# Mutating an antibody Fv against a DUF1905 protein

The target is a bacterial DUF1905 domain-containing protein: MLRYEMRAEIWVYPGKGGWHFVTLPVEFAARIKAAMAGLARPWGSLGITAAIGKTKWQTSLFPDKASGSLLLPVKASVRQREGLKAGDSPTLTIEVEL

The starting Fv, numbered sequentially along each chain, is: VH: QVQLVQSGAEVKKPGSSVKVSCKASGGSISTNDVSWVRQAPGQGLEWMGWIIPITGMKNYAQKFQGRVIITADESSNTAYMELNSLKSEDTAVYYCAKEVDETTSSGSSTSLDALVIWGQGTMVTVSS VL: DIVLTQTPLSLPVSLGDQASISCRSSQSIDPEEDDSFLHWYLQKPGQSPKLLIYKFSNRFSGVPDRFSGSGSGTDFTLKISRVEAEDLGVYFCSQTSFEEGITFGAGTKLELK

In silico complex, binder last:
Amino acid sequence: MLRYEMRAEIWVYPGKGGWHFVTLPVEFAARIKAAMAGLARPWGSLGITAAIGKTKWQTSLFPDKASGSLLLPVKASVRQREGLKAGDSPTLTIEVEL
Amino acid sequence: QVQLVQSGAEVKKPGSSVKVSCKASGGSISTNDVSWVRQAPGQGLEWMGWIIPITGMKNYAQKFQGRVIITADESSNTAYMELNSLKSEDTAVYYCAKEVDETTSSGSSTSLDALVIWGQGTMVTVSS
Amino acid sequence: DIVLTQTPLSLPVSLGDQASISCRSSQSIDPEEDDSFLHWYLQKPGQSPKLLIYKFSNRFSGVPDRFSGSGSGTDFTLKISRVEAEDLGVYFCSQTSFEEGITFGAGTKLELK
């Protein structure tokens, strides 16, 4: 199990119903991708546990071609509970089970 | 305006793979989600996965995880779905389908978050 | 996983009848909670599915006003005020969300008595 702590800006994906994401730092994404490459299987998304403030939830990391990194969705219930909006840069933790 | 044209029907043996193409015309493949949906004869619709071609972001239905590969090639304006380790129960019509935004008369754009543009379907027959 | 249960699976009608199709979700569908939405599609024999209603109640462009969608939470309904011959086919409800992907109901076949 890999555990990371980071600050990342919440942004809105245009043209997809207002989905909110953070982009993982490229260094963290590279370590996760290297660990996944050893599994020799196709994957669309990677299940993880995320936490911001007092809120902990299950979500997925999604590969992103444009950034070369992984995206983490910040769903509406988490944003409401933590008082977050696009442009905010919260501290978050992720736990990746391999 | 946007049209999706799929590759032709295929007959496959169990254990083989199929790769279906979905070419967009009258617009870009990259601007919205592309999903793959299949329908076995006489059955309902079954979502297989989606890709957002401009970002490369993708998600697969759990049933197909490990067997399906969805890709897009922006230079050829084409999306692809590859299904491996075919079984007779994979016999179906395979559709690509695309989300669109709706633009108001004021120029505002609203996402429908729904599959609006559908390809004609590709029959894949897996004979056992 | 979200499961959509449609009732009835077969709906025999006469032309001019009112028709009502139910879609029940195993989980609440709430755009403000989960960024998720419910849609309705019609598939006529030998054709690809076509969008009728998006985001619960919005008629897609070109869809006649005899079609209406309603409901919230876990219970959703598609109504046809006066069935016409072009309305015959299979109706699917569908849920979309980013993390769950897309789910379809099993379909409701609208057919002549």

All structures and binding outcomes here are computed predictions, not experimental measurements.

## CDR-L1, CDR-L3 and the heavy-chain loops

Light-chain D35I replaces a CDR-L1 aspartate that forms a salt bridge with target R79. The mutation is predicted to reduce affinity relative to the parent sequence, meaning the best design so far, which stays in place until a variant improves on it. The variant cannot be placed reliably on the target, plausibly because isoleucine offers the arginine no countercharge.

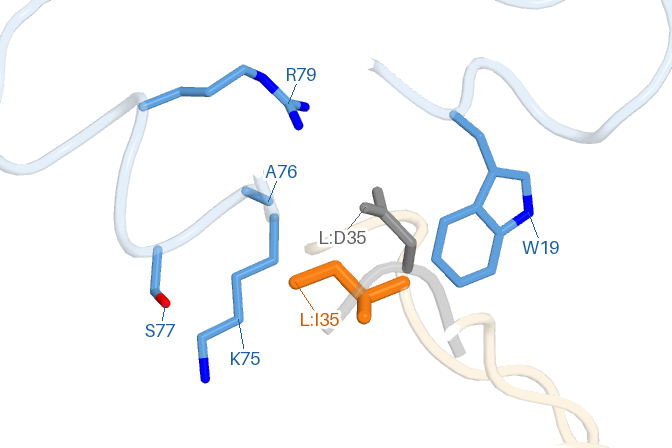
Light-chain D35I, overlaid on the earlier pose near target A76 and R79, with the old side chain gray, the new one orange and target residues blue. Throughout, dashed lines are the polar contacts of just the one model drawn; the text goes by what most predictions agree on, which may be fewer bonds.

Heavy-chain K58M changes a CDR-H2 lysine resting against target G44. It seems inconsequential for predicted binding and is not kept. Methionine only grazes target F62, and the hydrogen bond from the heavy-chain P53 backbone to target K65 disappears. Neither that bond nor the lysine's charge appears essential.

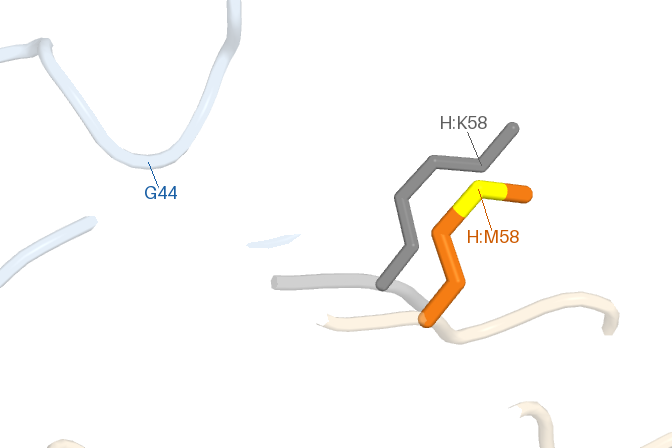
Heavy-chain K58M beside target G44.

Light-chain E99A removes a CDR-L3 glutamate that hydrogen-bonds to target T59 and lies against T59 and P73. Compared with the parent sequence, it produces looser predicted binding. No dependable binding mode emerges, perhaps because alanine has neither the reach nor the charged group of glutamate.

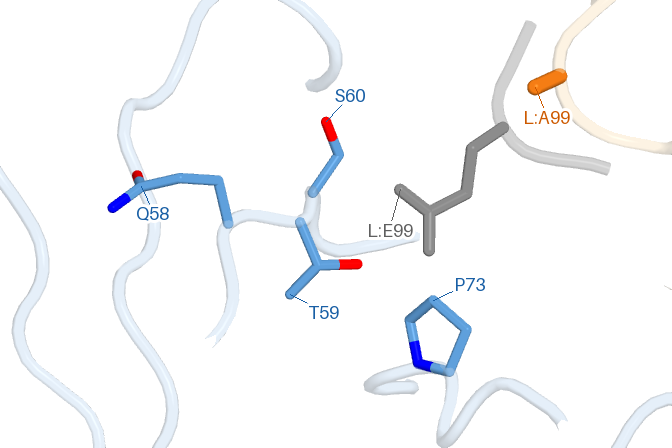
Light-chain E99A near target T59 and P73.

Heavy-chain D101Q alters a CDR-H3 aspartate that just brushes target G15. It is probably a setback for predicted binding. The variant's placement is uncertain, and so slight an original contact does not explain why.

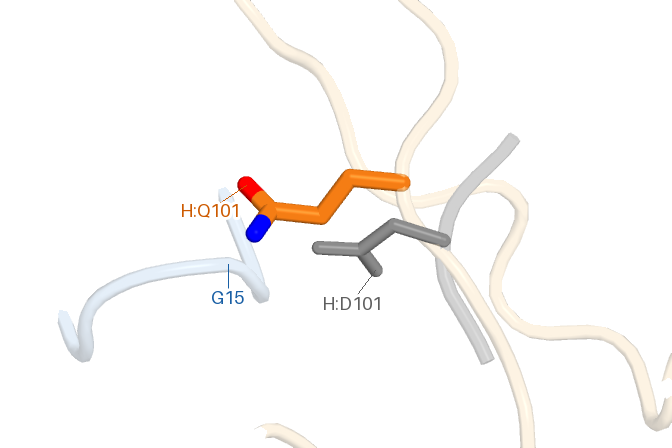
Heavy-chain D101Q beside target G15.

Light-chain E33V replaces a CDR-L1 residue that leans on target S77 and shares a backbone-to-backbone hydrogen bond with it. On its own, the mutation appears to disfavor predicted binding, and the complex is poorly defined. Valine can still make backbone bonds, so its short, beta-branched shape may be what suits the loop badly.

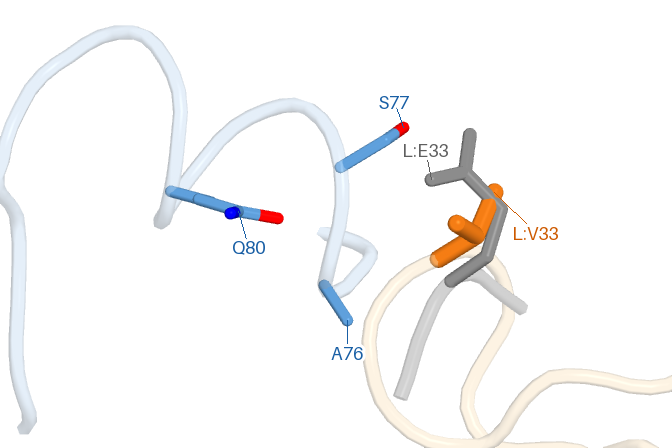
Light-chain E33V near target A76, S77 and Q80.

Light-chain D35Q + E99N puts amides in place of the acid paired with target R79 and the acid contacting target T59 and P73. This variant is predicted to lower affinity. It has no reliable pose, and although lost negative charge is a plausible cause, the two mutations' effects cannot be separated.

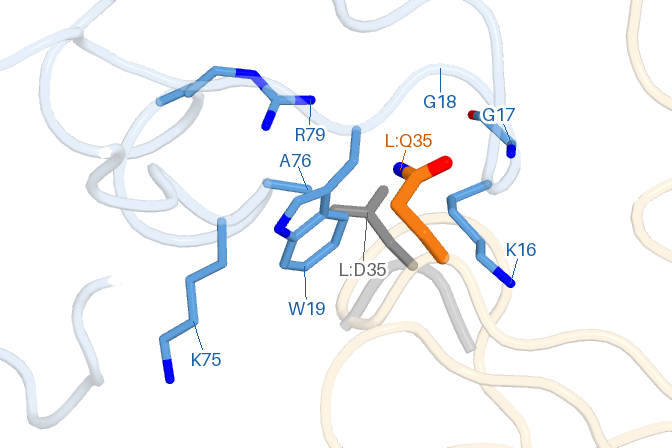
Light-chain D35Q near target W19, K75, A76 and R79.

## CDR-H2 and CDR-L1

Heavy-chain G56Y adds a ring at a CDR-H2 glycine in faint contact with target P63 and K65. Placed in the parent sequence, it seems unfavorable to predicted binding. The variant's position on the target is unresolved. Tyrosine may crowd the site, or the turn may need backbone angles that glycine adopts more easily.

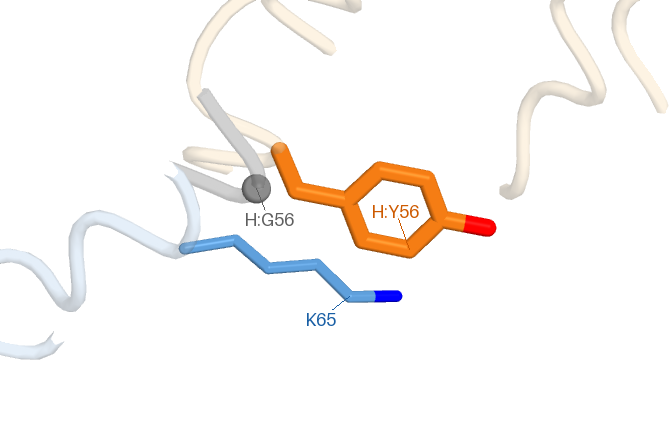
Heavy-chain G56Y beside target K65.

Light-chain D35E lengthens the acid paired with target R79 by one methylene. It produces tighter predicted binding and becomes the parent sequence. Glutamate keeps the salt bridge and also lies against target W19 and A76. Elsewhere, heavy-chain W50 meets target F62, heavy-chain I52 and light-chain F98 reach target K16, and F98 leaves target P73. The extra length likely allows closer packing while preserving the charge that isoleucine and glutamine lack.

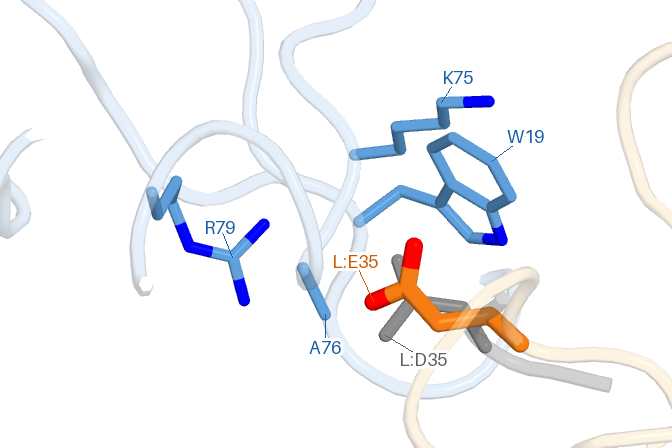
Light-chain D35E among target W19, K75, A76 and R79.

Heavy-chain T55S trims a methyl group from a CDR-H2 threonine that touches target Y13 and bonds backbone to backbone with target K65. It is a neutral change for predicted binding and is not adopted. Serine keeps the bond but loses Y13. Light-chain F98 shifts from target K16 back to P73, and heavy-chain W50 leaves target F62. The methyl contact seems dispensable.

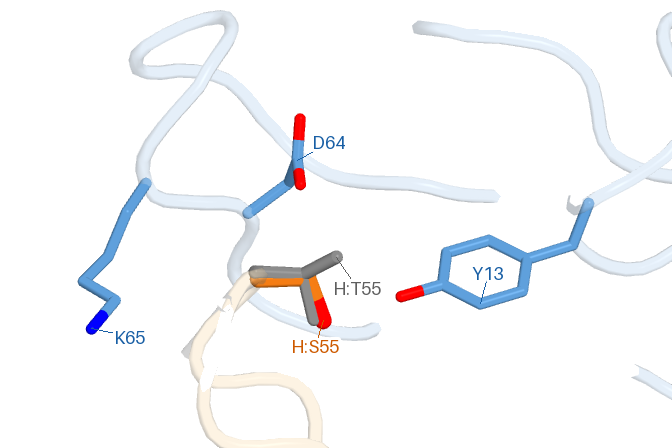
Heavy-chain T55S near target Y13, D64 and K65.

Heavy-chain I54T + light-chain E33L changes two loops at once. In the parent sequence, I54 skims target Y13 and K65, while E33 touches target S77, hydrogen-bonds to it through its own backbone and forms a salt bridge with target R81. Together the mutations appear to favor predicted binding, and both are carried forward.

Heavy-chain T54 only brushes target K65, and light-chain L33 settles against target A76. Heavy-chain E74 gains a salt bridge with target K65, light-chain E35 reaches target K75, and heavy-chain I52 leaves target K16. Leucine may fit where the beta-branched valine does not, but neither mutation can be credited alone.

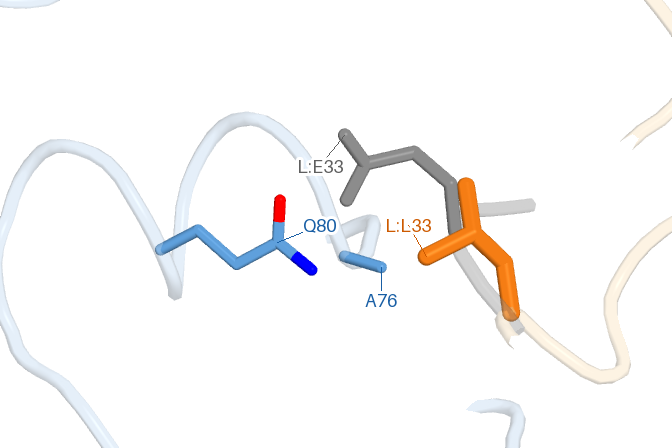
Light-chain E33L near target A76 and Q80, with the old binder overlaid on the new pose.

## The loops facing target K16 and W19

Heavy-chain D33K reverses the charge of a CDR-H1 residue that forms a salt bridge with target K16. The mutation is predicted to reduce affinity sharply. No credible complex is found, likely because an attraction gives way to repulsion between lysines.

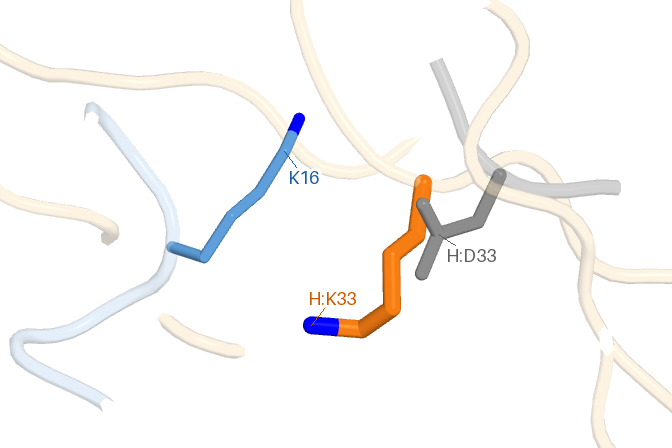
Heavy-chain D33K beside target K16.

Light-chain F98L replaces a CDR-L3 ring lying against target K16, W19, F21 and F62. It seems favorable to predicted binding and joins the parent sequence. Leucine retains the aromatic partners and trades K16 for target P73. Heavy-chain W50 now meets target W19, while the heavy-chain T110 side chain and S111 backbone hydrogen-bond to the backbone of target G15. A smaller hydrophobic side chain may fit this patch better and let the heavy chain move closer.

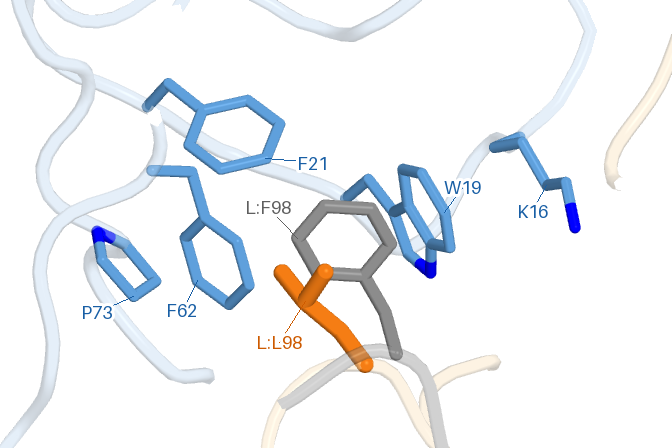
Light-chain F98L among target K16, W19, F21, F62 and P73.

Light-chain L98W puts an indole in place of the leucine touching target W19, F21, F62 and P73. It produces much looser predicted binding than the parent sequence. The variant has no well-defined pose, which suggests that tryptophan overfills the space.

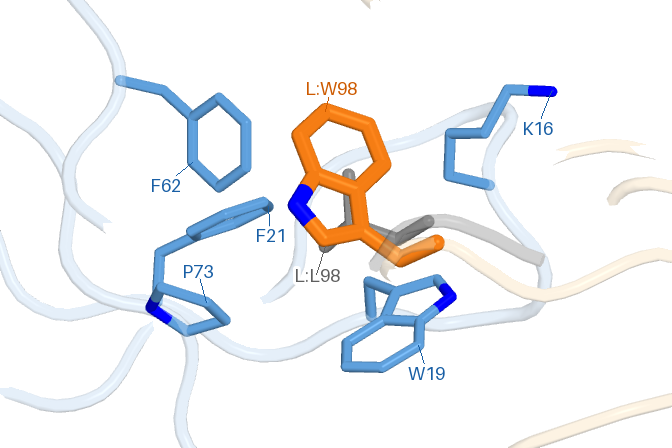
Light-chain L98W among target W19, F21, F62 and P73.

## CDR-H2 and CDR-L3

Heavy-chain T55F enlarges the threonine that contacts target Y13 and the backbone of target K65. It is a major setback for predicted binding. Phenylalanine keeps the backbone bond and spreads over target W11, Y13 and P14, while heavy-chain T110 loses its bond to target G15. These contacts do not clearly explain so large a drop. Since serine is tolerated, the ring's bulk may disturb how the loops sit.

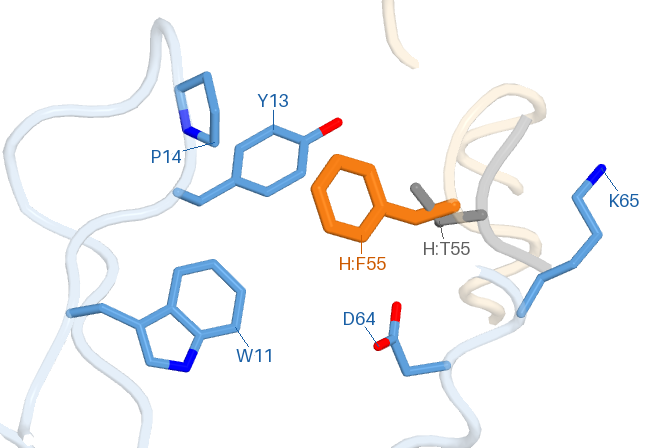
Heavy-chain T55F near target W11, Y13, P14 and K65.

Light-chain L98Y introduces a phenol at the leucine nestled against target W19, F21, F62 and P73. Taken alone, it appears to disfavor predicted binding strongly, and its placement is unreliable. Tyrosine probably brings too much bulk, as tryptophan does, along with a hydroxyl that is costly to bury.

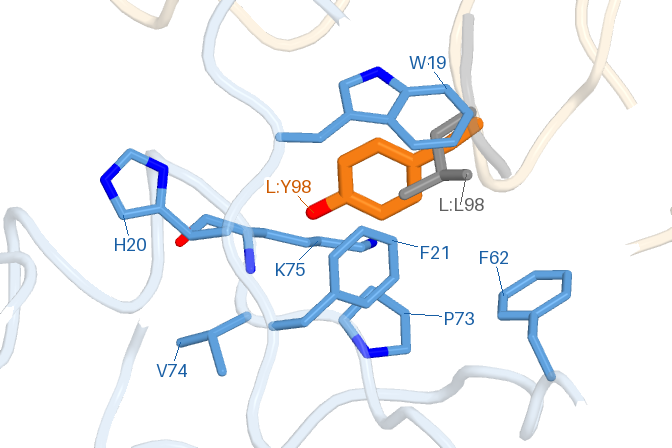
Light-chain L98Y among target W19, F21, F62 and P73.

Light-chain E99Q neutralizes the glutamate that hydrogen-bonds to target T59 and rests against target P73. The variant is predicted to lose a great deal of affinity. Glutamine keeps the hydrogen bond but leaves P73, and the salt bridge between heavy-chain E74 and target K65 disappears. Together with the alanine result, this suggests that the negative charge matters, perhaps because target K75 is nearby.

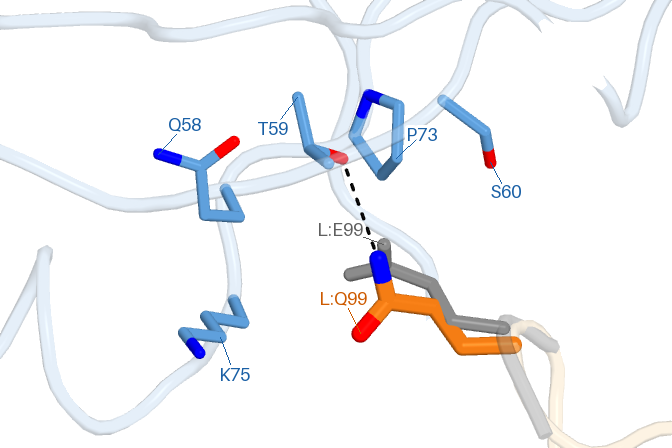
Light-chain E99Q near target T59, P73 and K75.

Heavy-chain M57F replaces a CDR-H2 methionine in contact with target Y13, F21, F62 and L71. It seems unfavorable to predicted binding and is set aside. The ring keeps F21 and F62 and reaches target W19, but loses Y13 and L71. Heavy-chain W50 leaves target F62, and heavy-chain T55 and E74 both lose their bonds to target K65. Flexible methionine likely follows this surface better than a rigid ring.

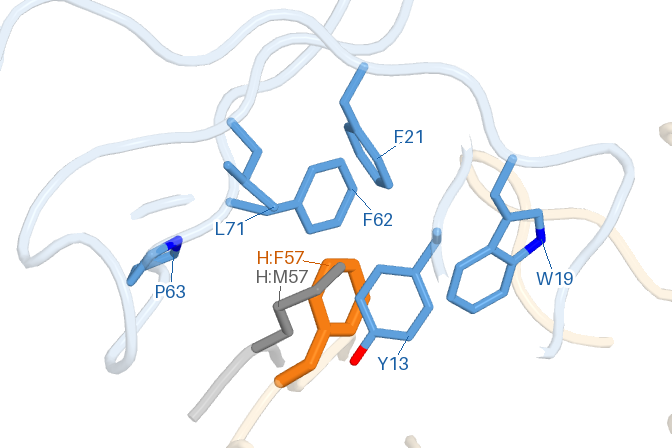
Heavy-chain M57F among target Y13, W19, F21, F62 and L71.

## The whole interface

The best design carries heavy-chain I54T and light-chain E33L + D35E + F98L. It is predicted to bind far better than the starting Fv, with moderate confidence in the modelled interface.

Its sequence is: VH: QVQLVQSGAEVKKPGSSVKVSCKASGGSISTNDVSWVRQAPGQGLEWMGWIIPTTGMKNYAQKFQGRVIITADESSNTAYMELNSLKSEDTAVYYCAKEVDETTSSGSSTSLDALVIWGQGTMVTVSS VL: DIVLTQTPLSLPVSLGDQASISCRSSQSIDPELDESFLHWYLQKPGQSPKLLIYKFSNRFSGVPDRFSGSGSGTDFTLKISRVEAEDLGVYFCSQTSLEEGITFGAGTKLELK

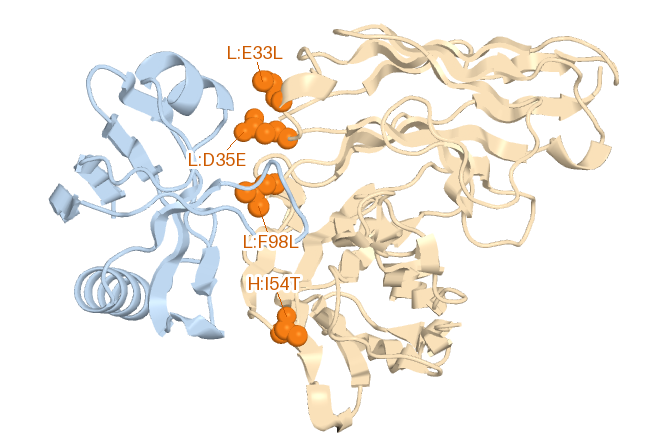
The final complex, with the target pale blue, the binder pale orange and side chains that differ from the start shown as orange spheres.

The predictions favor flexible, medium-sized hydrophobic side chains against the patch formed by target W19, F21, F62, L71 and P73. Light-chain L98 and heavy-chain M57 fill that role, supported by heavy-chain W50 and I52.

Around the patch, they favor acids facing the target's basic residues. Heavy-chain D33, E99 and D113 pair with target K16, heavy-chain E74 with target K65, and light-chain E35 with target R79, where glutamate outdoes aspartate. Light-chain E99 is best kept acidic beside target T59. Backbone hydrogen bonds involving target G15, G18 and K65 complete the modelled interface, with small residues preferred at heavy-chain positions 55 and 56. Light-chain L33 and heavy-chain T54 are supported only as a pair.

The predictions argue against aromatic rings at heavy-chain positions 55 to 57 and light-chain position 98, valine at light-chain position 33, neutral replacements at light-chain positions 35 and 99, and a positive charge facing target K16.